Target, precorrin-2 dehydrogenase from Lachnospiraceae (possibly a single domain of it): MAKYFPLFIDISKKTFLVVGAGNISARRVLKLKEFGCKIIVVAKTISATIMDLEDEKLILKERAYDITDIEDADYVIAATNDKELNEKIVWDCNKEGIPVNDASNYKNCDFYFPGIVTEDEMVIGVTSSGSNHKLARRVAGAIRYNIKEIVSKCKKEQESDTKQEEFD

Starting binder, a nanobody (VHH) of 115 residues: QVQLQESGGGLVQAGGSLRLSCAASGSIPPILFATWYRQAPGKQREWVATMLDELTTAYASSVEGRFTLSRDNAKNTVYLQMNSLKPEDTAVYYCNLKTETAEYWGQGTQVTVSS

A model of the two together, with the target as the first chain:
Amino acid sequence: MAKYFPLFIDISKKTFLVVGAGNISARRVLKLKEFGCKIIVVAKTISATIMDLEDEKLILKERAYDITDIEDADYVIAATNDKELNEKIVWDCNKEGIPVNDASNYKNCDFYFPGIVTEDEMVIGVTSSGSNHKLARRVAGAIRYNIKEIVSKCKKEQESDTKQEEFD
Amino acid sequence: QVQLQESGGGLVQAGGSLRLSCAASGSIPPILFATWYRQAPGKQREWVATMLDELTTAYASSVEGRFTLSRDNAKNTVYLQMNSLKPEDTAVYYCNLKTETAEYWGQGTQVTVSS
């Protein structure tokens, strides 16, 4: 069984290539934008949801994927509705040693895109290692519902400990 | 047939605040994206803000820091809180809700900001 170790990496100076512009791509683009990376989206047709988000770090190329697109990417997400194209992208990336996520086949992934929960300085990633995307989303949602209270309570306990140390 | 009802528009002085609401008239599938657009007379419709969930939002640079998206899942309602309003915010504001299978538009609500 493949083991996916949870790492937190600074992507603010990294480039993600996203091939495909459906709902999966849009969700990932929105989440990635929060972390300040450069995003290049390549698709024959790009939805208004993604087009609206264009800025100096989100570059849109409305055309077919070409192998030269991966040359400047640190990470690639294959998220087209064409399974054969996704497999070609994976093959191109593997040949060049570029980490790739295939949104249509969890077995073709060098990394997973987790359910992400943020609250203040906290970041939580949730994955089922690709085997149960619906459960991972439910777990992330449950965490999201409770995380503000959890963080607030822990911060108050931390403040109480700090005051006790000062007083001692 | 499901319809979106926008509300909360009106006339407000510069520096004031308004809260726009967007609610579906009936049952709809889970919302993936909630988006607000605006259109001033004689201009192209302009993107204002998009929300995936309570923690994942994006704003146009012209409104960032002044406008806040939120939602109430129990009421299936999306809100746009608009603070520090300026005359250039005057427009008809449109709500757009996107699900896995369908996209819904409101008819628009007028926001007028006087100097």

The site is a largely helical surface of the target, where the basic residues R27, K31 and R144 accompany the nonpolar L30 and L53, the polar N23 and T49, and the acidic D52. All structures and binding effects described here come from computation, and none has been measured. Residues are numbered sequentially along each chain, without an antibody numbering scheme.

In the starting complex, binder L32 in CDR1 rests against target N23, and binder F33 lies across target N23, A26, R27, L30 and T49. In the framework, Y37 hydrogen-bonds to target D52, and W47 contacts target D52 and L53. CDR2 places L52 against target R27 and K31, T56 against target L30 and K31, and D53 and L55 against target R144, with D53 also forming a salt bridge to target K31. In CDR3, K98 hydrogen-bonds to target N23 and E100 pairs with target R27. Each mutant is built on and compared with the baseline, the best design up to that point. Substitutions always refer to the binder.

In simulations of the complex, the T99S mutant is predicted to bind about as favorably as the baseline. Threonine and serine at this CDR3 position both only graze target N23, so removing the methyl group changes little locally. The salt bridge between binder D53 and target K31 disappears without evident cost. The substitution is not kept.

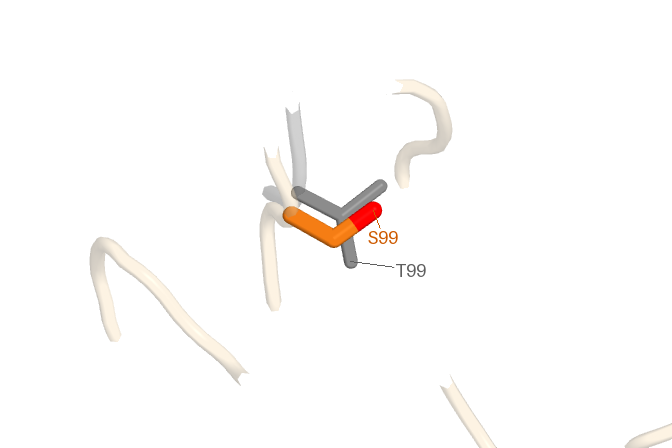
T99S, with no target residue near enough to draw; close-ups show the old side chain in gray, the new one in orange and any target residues in blue. These views use one predicted model apiece and draw its polar contacts as dashes; the description keeps to bonds found in a majority of the models.

Applied together, L32G and E100D are predicted to be highly detrimental to binding. The mutant has no reliable docked position, so its contacts cannot be read. Glycine removes the CDR1 side chain that lay against target N23, while aspartate shortens the CDR3 acid that reached target R27. Either change could be responsible, and neither is retained.

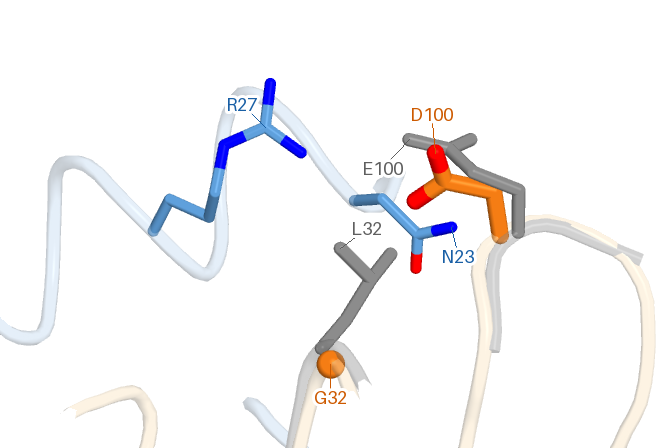
L32G and E100D superimposed on the baseline pose, with target N23 and R27.

The binder with T99I is predicted to underperform the baseline by a wide margin, and it cannot be placed on the target with confidence. The slight contact of T99 with target N23 does not explain so large an effect. Since serine is tolerated, one possibility is that a larger, nonpolar side chain disturbs the conformation of CDR3. T99 stays.

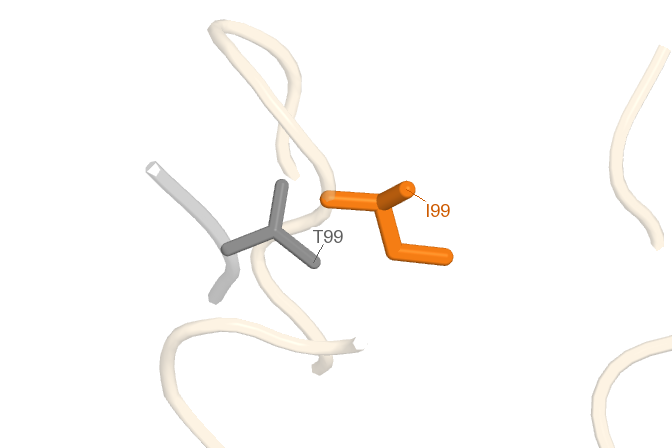
T99I, with no target residue within drawing distance.

If we introduce E54Y, the model predicts looser binding. The original CDR2 glutamate makes only marginal contact with target R144, whereas tyrosine lies against that arginine and hydrogen-bonds to the backbone of target G141. The added contacts do not yield a better design. A plausible reason is that they fail to compensate for removing a negative charge near a basic surface. The baseline is unchanged.

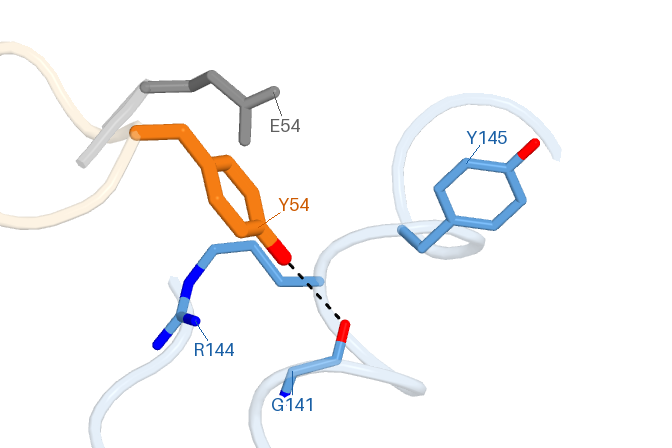
E54Y, with target G141, R144 and Y145.

In the modelled complex, the E100Q mutant is expected to bind far less favorably than the baseline. The salt bridge from binder E100 to target R27 is lost, and the glutamine merely brushes target N23. Because the two side chains are nearly the same size, the result suggests that this design depends on the charge pairing with R27. The substitution is discarded.

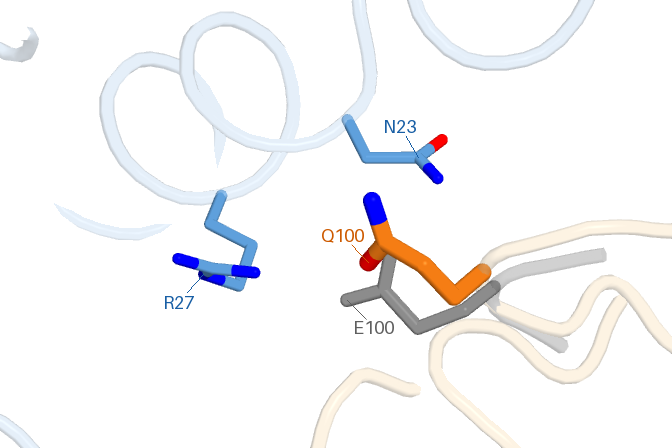
E100Q, with target N23 and R27.

The combination of A58Y and E100T is predicted to be strongly detrimental, and it yields no dependable model of the complex. Tyrosine adds considerable bulk to a CDR2 position where alanine lightly touched target L30 and L53. Threonine removes the charge that paired with target R27. Given the E100Q result, that loss may be sufficient, so the effect of A58Y remains unresolved. Both are dropped.

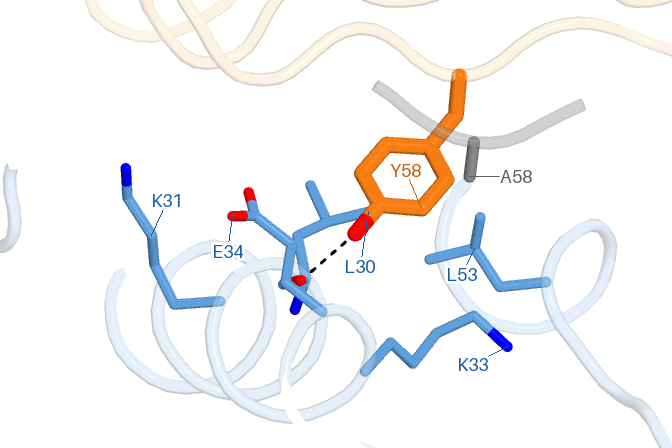
A58Y, with target L30, K31, K33, E34 and L53.

The binder with D53P is expected to underperform the baseline. Aspartate formed a salt bridge with target K31 and lay against target R144, while proline makes no persistent contact. The binder also shifts on the target, with its T50 replacing its T56 against target L30. The K31 salt bridge was dispensable in T99S, so the cause may be the broader loss of negative charge or the constraint that proline imposes on the CDR2 backbone. D53 is retained.

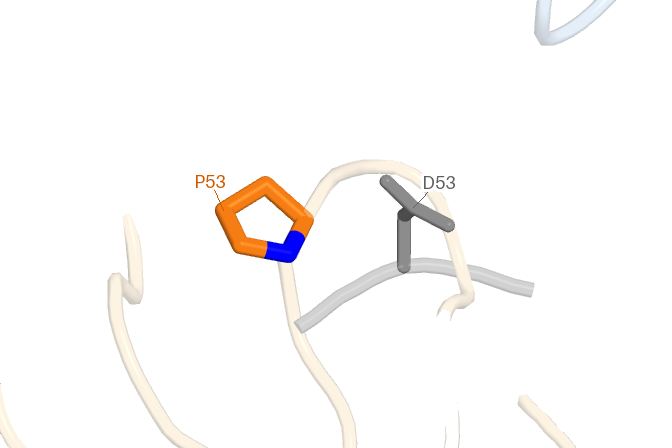
D53P, with the baseline binder superimposed on the new pose and no target residue near enough to draw.

Introducing L32P with L55F gives much looser predicted binding, with no well-defined pose. The original leucines contacted target N23 from CDR1 and target R144 from CDR2, respectively. Proline could distort the first loop, and phenylalanine could crowd the second, but these effects cannot be separated. Neither substitution is carried forward.

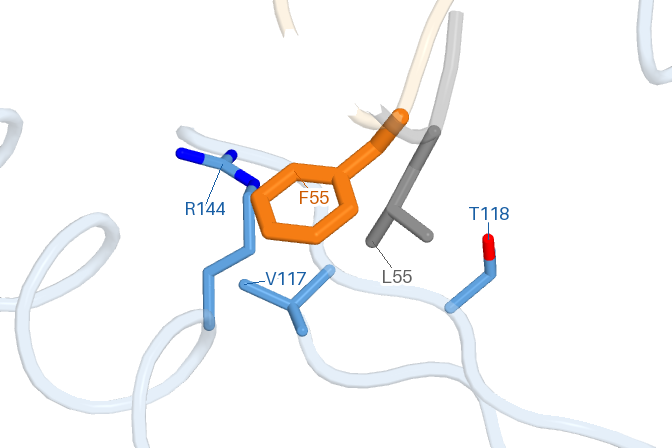
L55F in the double mutant, superimposed on the baseline pose, with target V117, T118 and R144.

In simulations, the mutant carrying L52S and E54L is predicted to bind more favorably than the baseline. Binder L52 lay against target R27 and K31, whereas the smaller serine only grazes target L30. Position 54, previously almost out of contact, now rests its leucine against target R27 and hydrogen-bonds through its backbone to target R144.

The surrounding contacts also reorganize. Binder D53 exchanges its salt bridge with target K31 for bridges to target R27 and R137, binder E100 gains a hydrogen bond to target N23, and binder F33 loses contact with target L30. CDR2 appears to settle closer to the arginines, although this mutant alone does not show which substitution allows it. Both enter the new baseline.

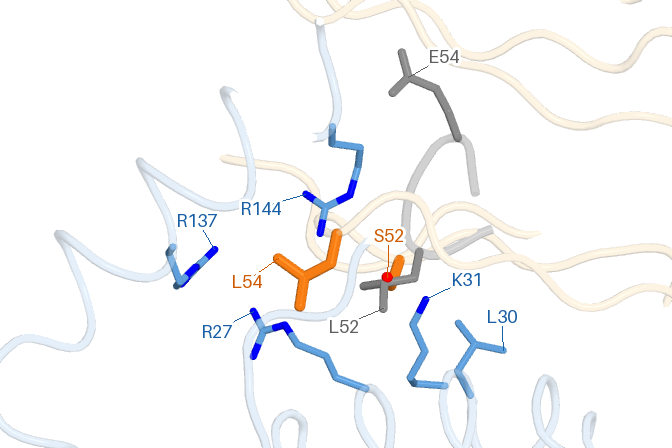
L52S and E54L, with target R27, L30, K31, R137 and R144.

Applied to this baseline, F33W with T57L is predicted to be severely detrimental, and the binder no longer docks convincingly. F33 in CDR1 fitted against target N23, A26, R27 and T49, a setting that may not accommodate the larger tryptophan ring. T57 in CDR2 made only light contact with target L30 and E34, but leucine there also adds bulk and removes a hydroxyl. The loss cannot be assigned to either, and both are set aside.

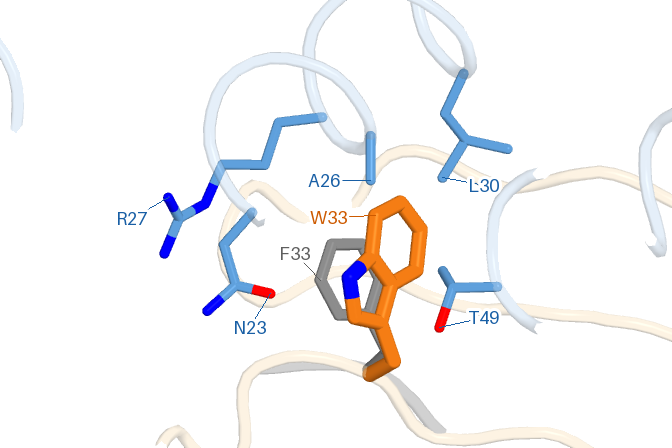
F33W in the double mutant, superimposed on the baseline pose, with target N23, A26, R27, L30 and T49.

The binder with L54E is predicted to outbind the baseline. Glutamate preserves the packing against target R27 and the backbone hydrogen bond to target R144, and it adds a salt bridge to target R137. Its methylene groups can evidently provide nonpolar contact while its carboxylate complements the nearby positive charge. This mutant becomes the baseline. Because it restores the starting residue at position 54, it also isolates L52S as the source of the predicted gain over the starting binder.

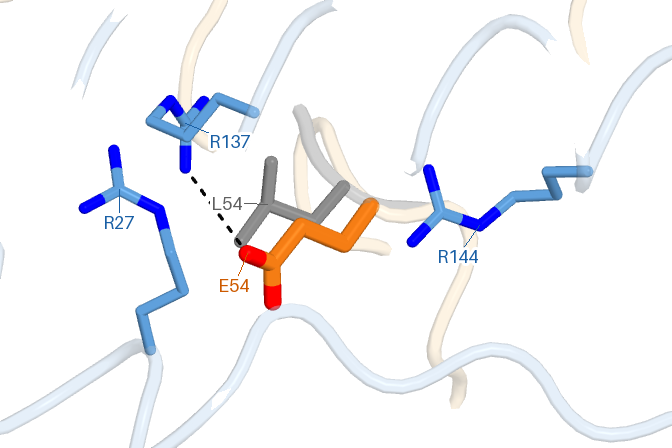
L54E, with target R27, R137 and R144.

If we introduce T56P, predicted binding becomes much looser and no trustworthy pose emerges. In the baseline, binder T56 lies against target L30 and K31 and hydrogen-bonds to K31. Proline has neither a hydroxyl nor a backbone NH, and its ring may be incompatible with this CDR2 conformation. The substitution is not adopted.

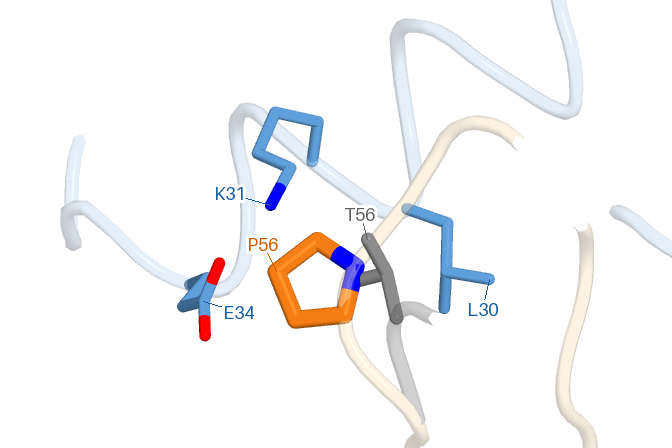
T56P superimposed on the baseline pose, with target L30, K31 and E34.

In the modelled complex, the T56N mutant is expected to bind about as favorably as the baseline. Asparagine maintains the contacts with target L30 and K31 and extends to target E34, which replaces K31 as its hydrogen-bond partner. Binder E54 gains a salt bridge to target K31, and the backbone of binder T57 hydrogen-bonds to target E34. These additions bring no net advantage, suggesting that either small polar residue serves here. T56 stays.

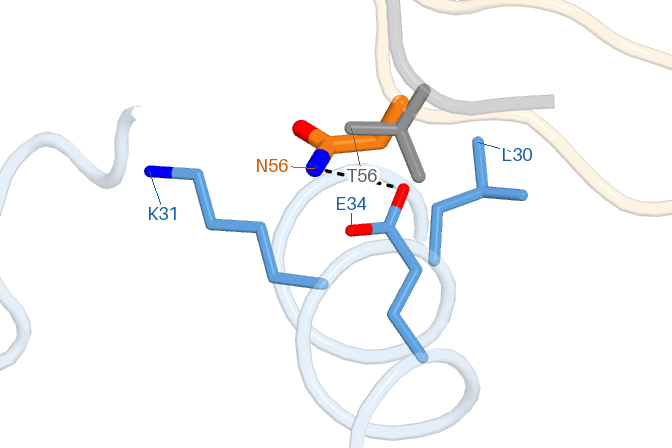
T56N, with target L30, K31 and E34.

E54D is predicted to be roughly neutral for binding. The shorter aspartate keeps the backbone hydrogen bond to target R144 but gives up both the packing against target R27 and the salt bridge to target R137. Taken with the tyrosine and leucine results, this suggests that a negative charge near the arginines matters more than a particular salt bridge. The baseline keeps E54.

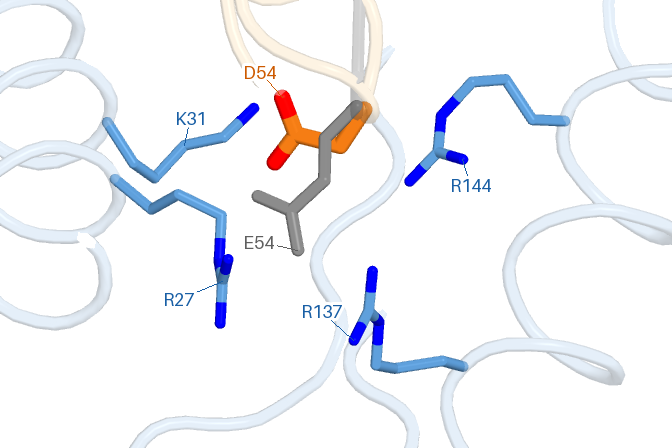
E54D, with target R27, K31, R137 and R144.

The binder with E54L and T99D is expected to underperform the baseline. Leucine still contacts target R27, but the salt bridge to target R137 and the backbone hydrogen bond to target R144 are gone. Aspartate at position 99, like threonine, scarcely reaches target N23. The decline agrees with the earlier preference for glutamate over leucine, although a contribution from T99D cannot be excluded. Neither is kept.

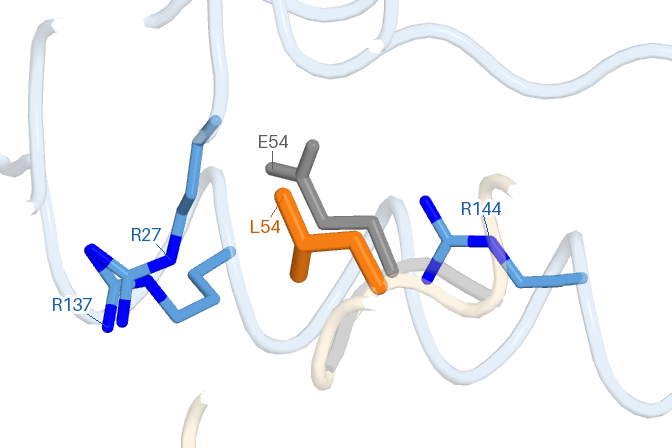
E54L in the double mutant, with target R27, R137 and R144.

Introducing S52V leads to much looser predicted binding. Valine packs against target R27 and L30, where serine had only a faint contact with L30. At the same time, binder D53 loses its salt bridge to target R137 and binder T56 loses its hydrogen bond to target K31. Valine, like the original leucine, is branched and nonpolar, and it may prevent the neighboring polar residues from seating well. S52 is retained.

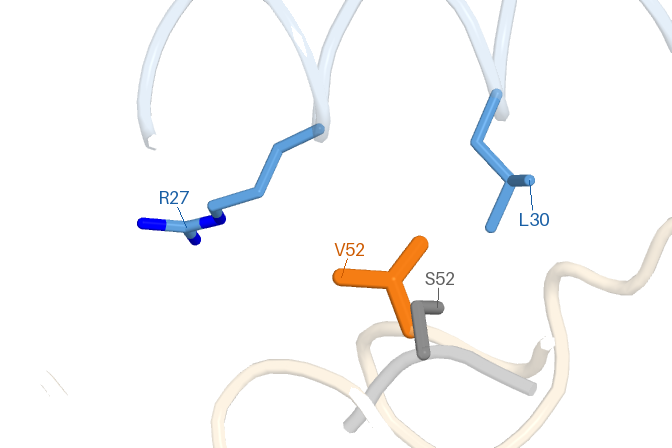
S52V, with target R27 and L30.

In simulations, the mutant carrying S52D and E100Q is predicted to bind about as favorably as the baseline. The new aspartate contacts target R27 and L30, as valine did, so filling this space is not necessarily harmful, and polarity or shape may be what distinguishes them. At position 100, both glutamate and glutamine only graze target N23. Binder E100 no longer pairs with target R27 in this baseline, which could explain why E100Q is now tolerated, although compensation by S52D is also possible. The baseline is unchanged.

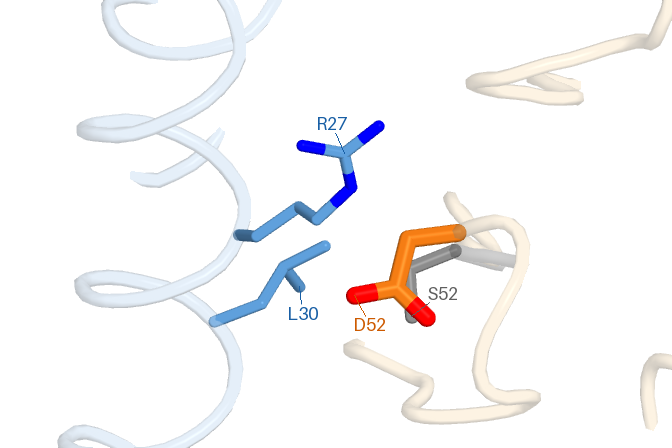
S52D in the double mutant, with target R27 and L30.

The best design overall is the one obtained with L54E. It differs from the starting binder only by L52S, and it is predicted to bind far more favorably, with a confidently modelled interface.

Final binder: QVQLQESGGGLVQAGGSLRLSCAASGSIPPILFATWYRQAPGKQREWVATMSDELTTAYASSVEGRFTLSRDNAKNTVYLQMNSLKPEDTAVYYCNLKTETAEYWGQGTQVTVSS

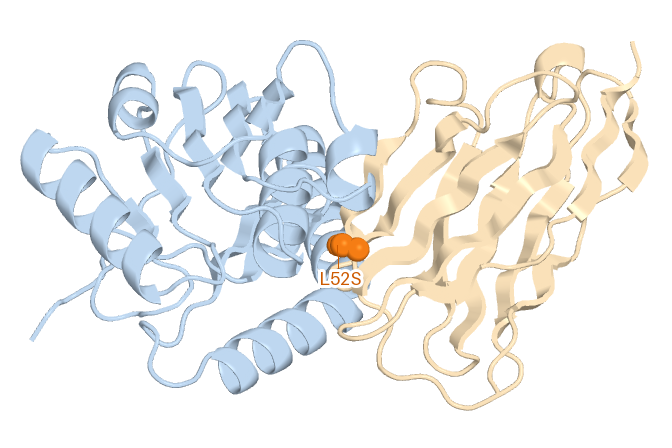
The final complex, with the target in pale blue, the binder in pale orange and the side chain that differs from the start, S52, as orange spheres.

For this target, the predictions favor an acidic CDR2 facing the arginines. Binder D53 pairs with target R27 and R137, while position 54 prefers glutamate or aspartate and hydrogen-bonds through its backbone to target R144. This arrangement appears to depend on a small polar residue at binder position 52, with serine the best-supported choice. Position 56 accepts threonine or asparagine against target L30 and K31. The acid at binder position 100 matters while it pairs with target R27, and it seems less important once CDR2 takes that role.

The rest of the modelled interface is carried by binder L32 against target N23, F33 against target N23, A26, R27 and T49, and L55 against target R144. Binder Y37 and W47 cover target D52, with W47 also reaching target L53, and binder K98 hydrogen-bonds to target T49. These nonpolar, aromatic and hydrogen-bonding side chains are reasonable to preserve, although none is tested by a single substitution. The predictions disfavor leucine or valine at binder position 52, leucine or tyrosine at 54, proline at 53 or 56, and isoleucine at 99. They reward charge complementarity and a well-seated CDR2 more consistently than added bulk or extra contacts.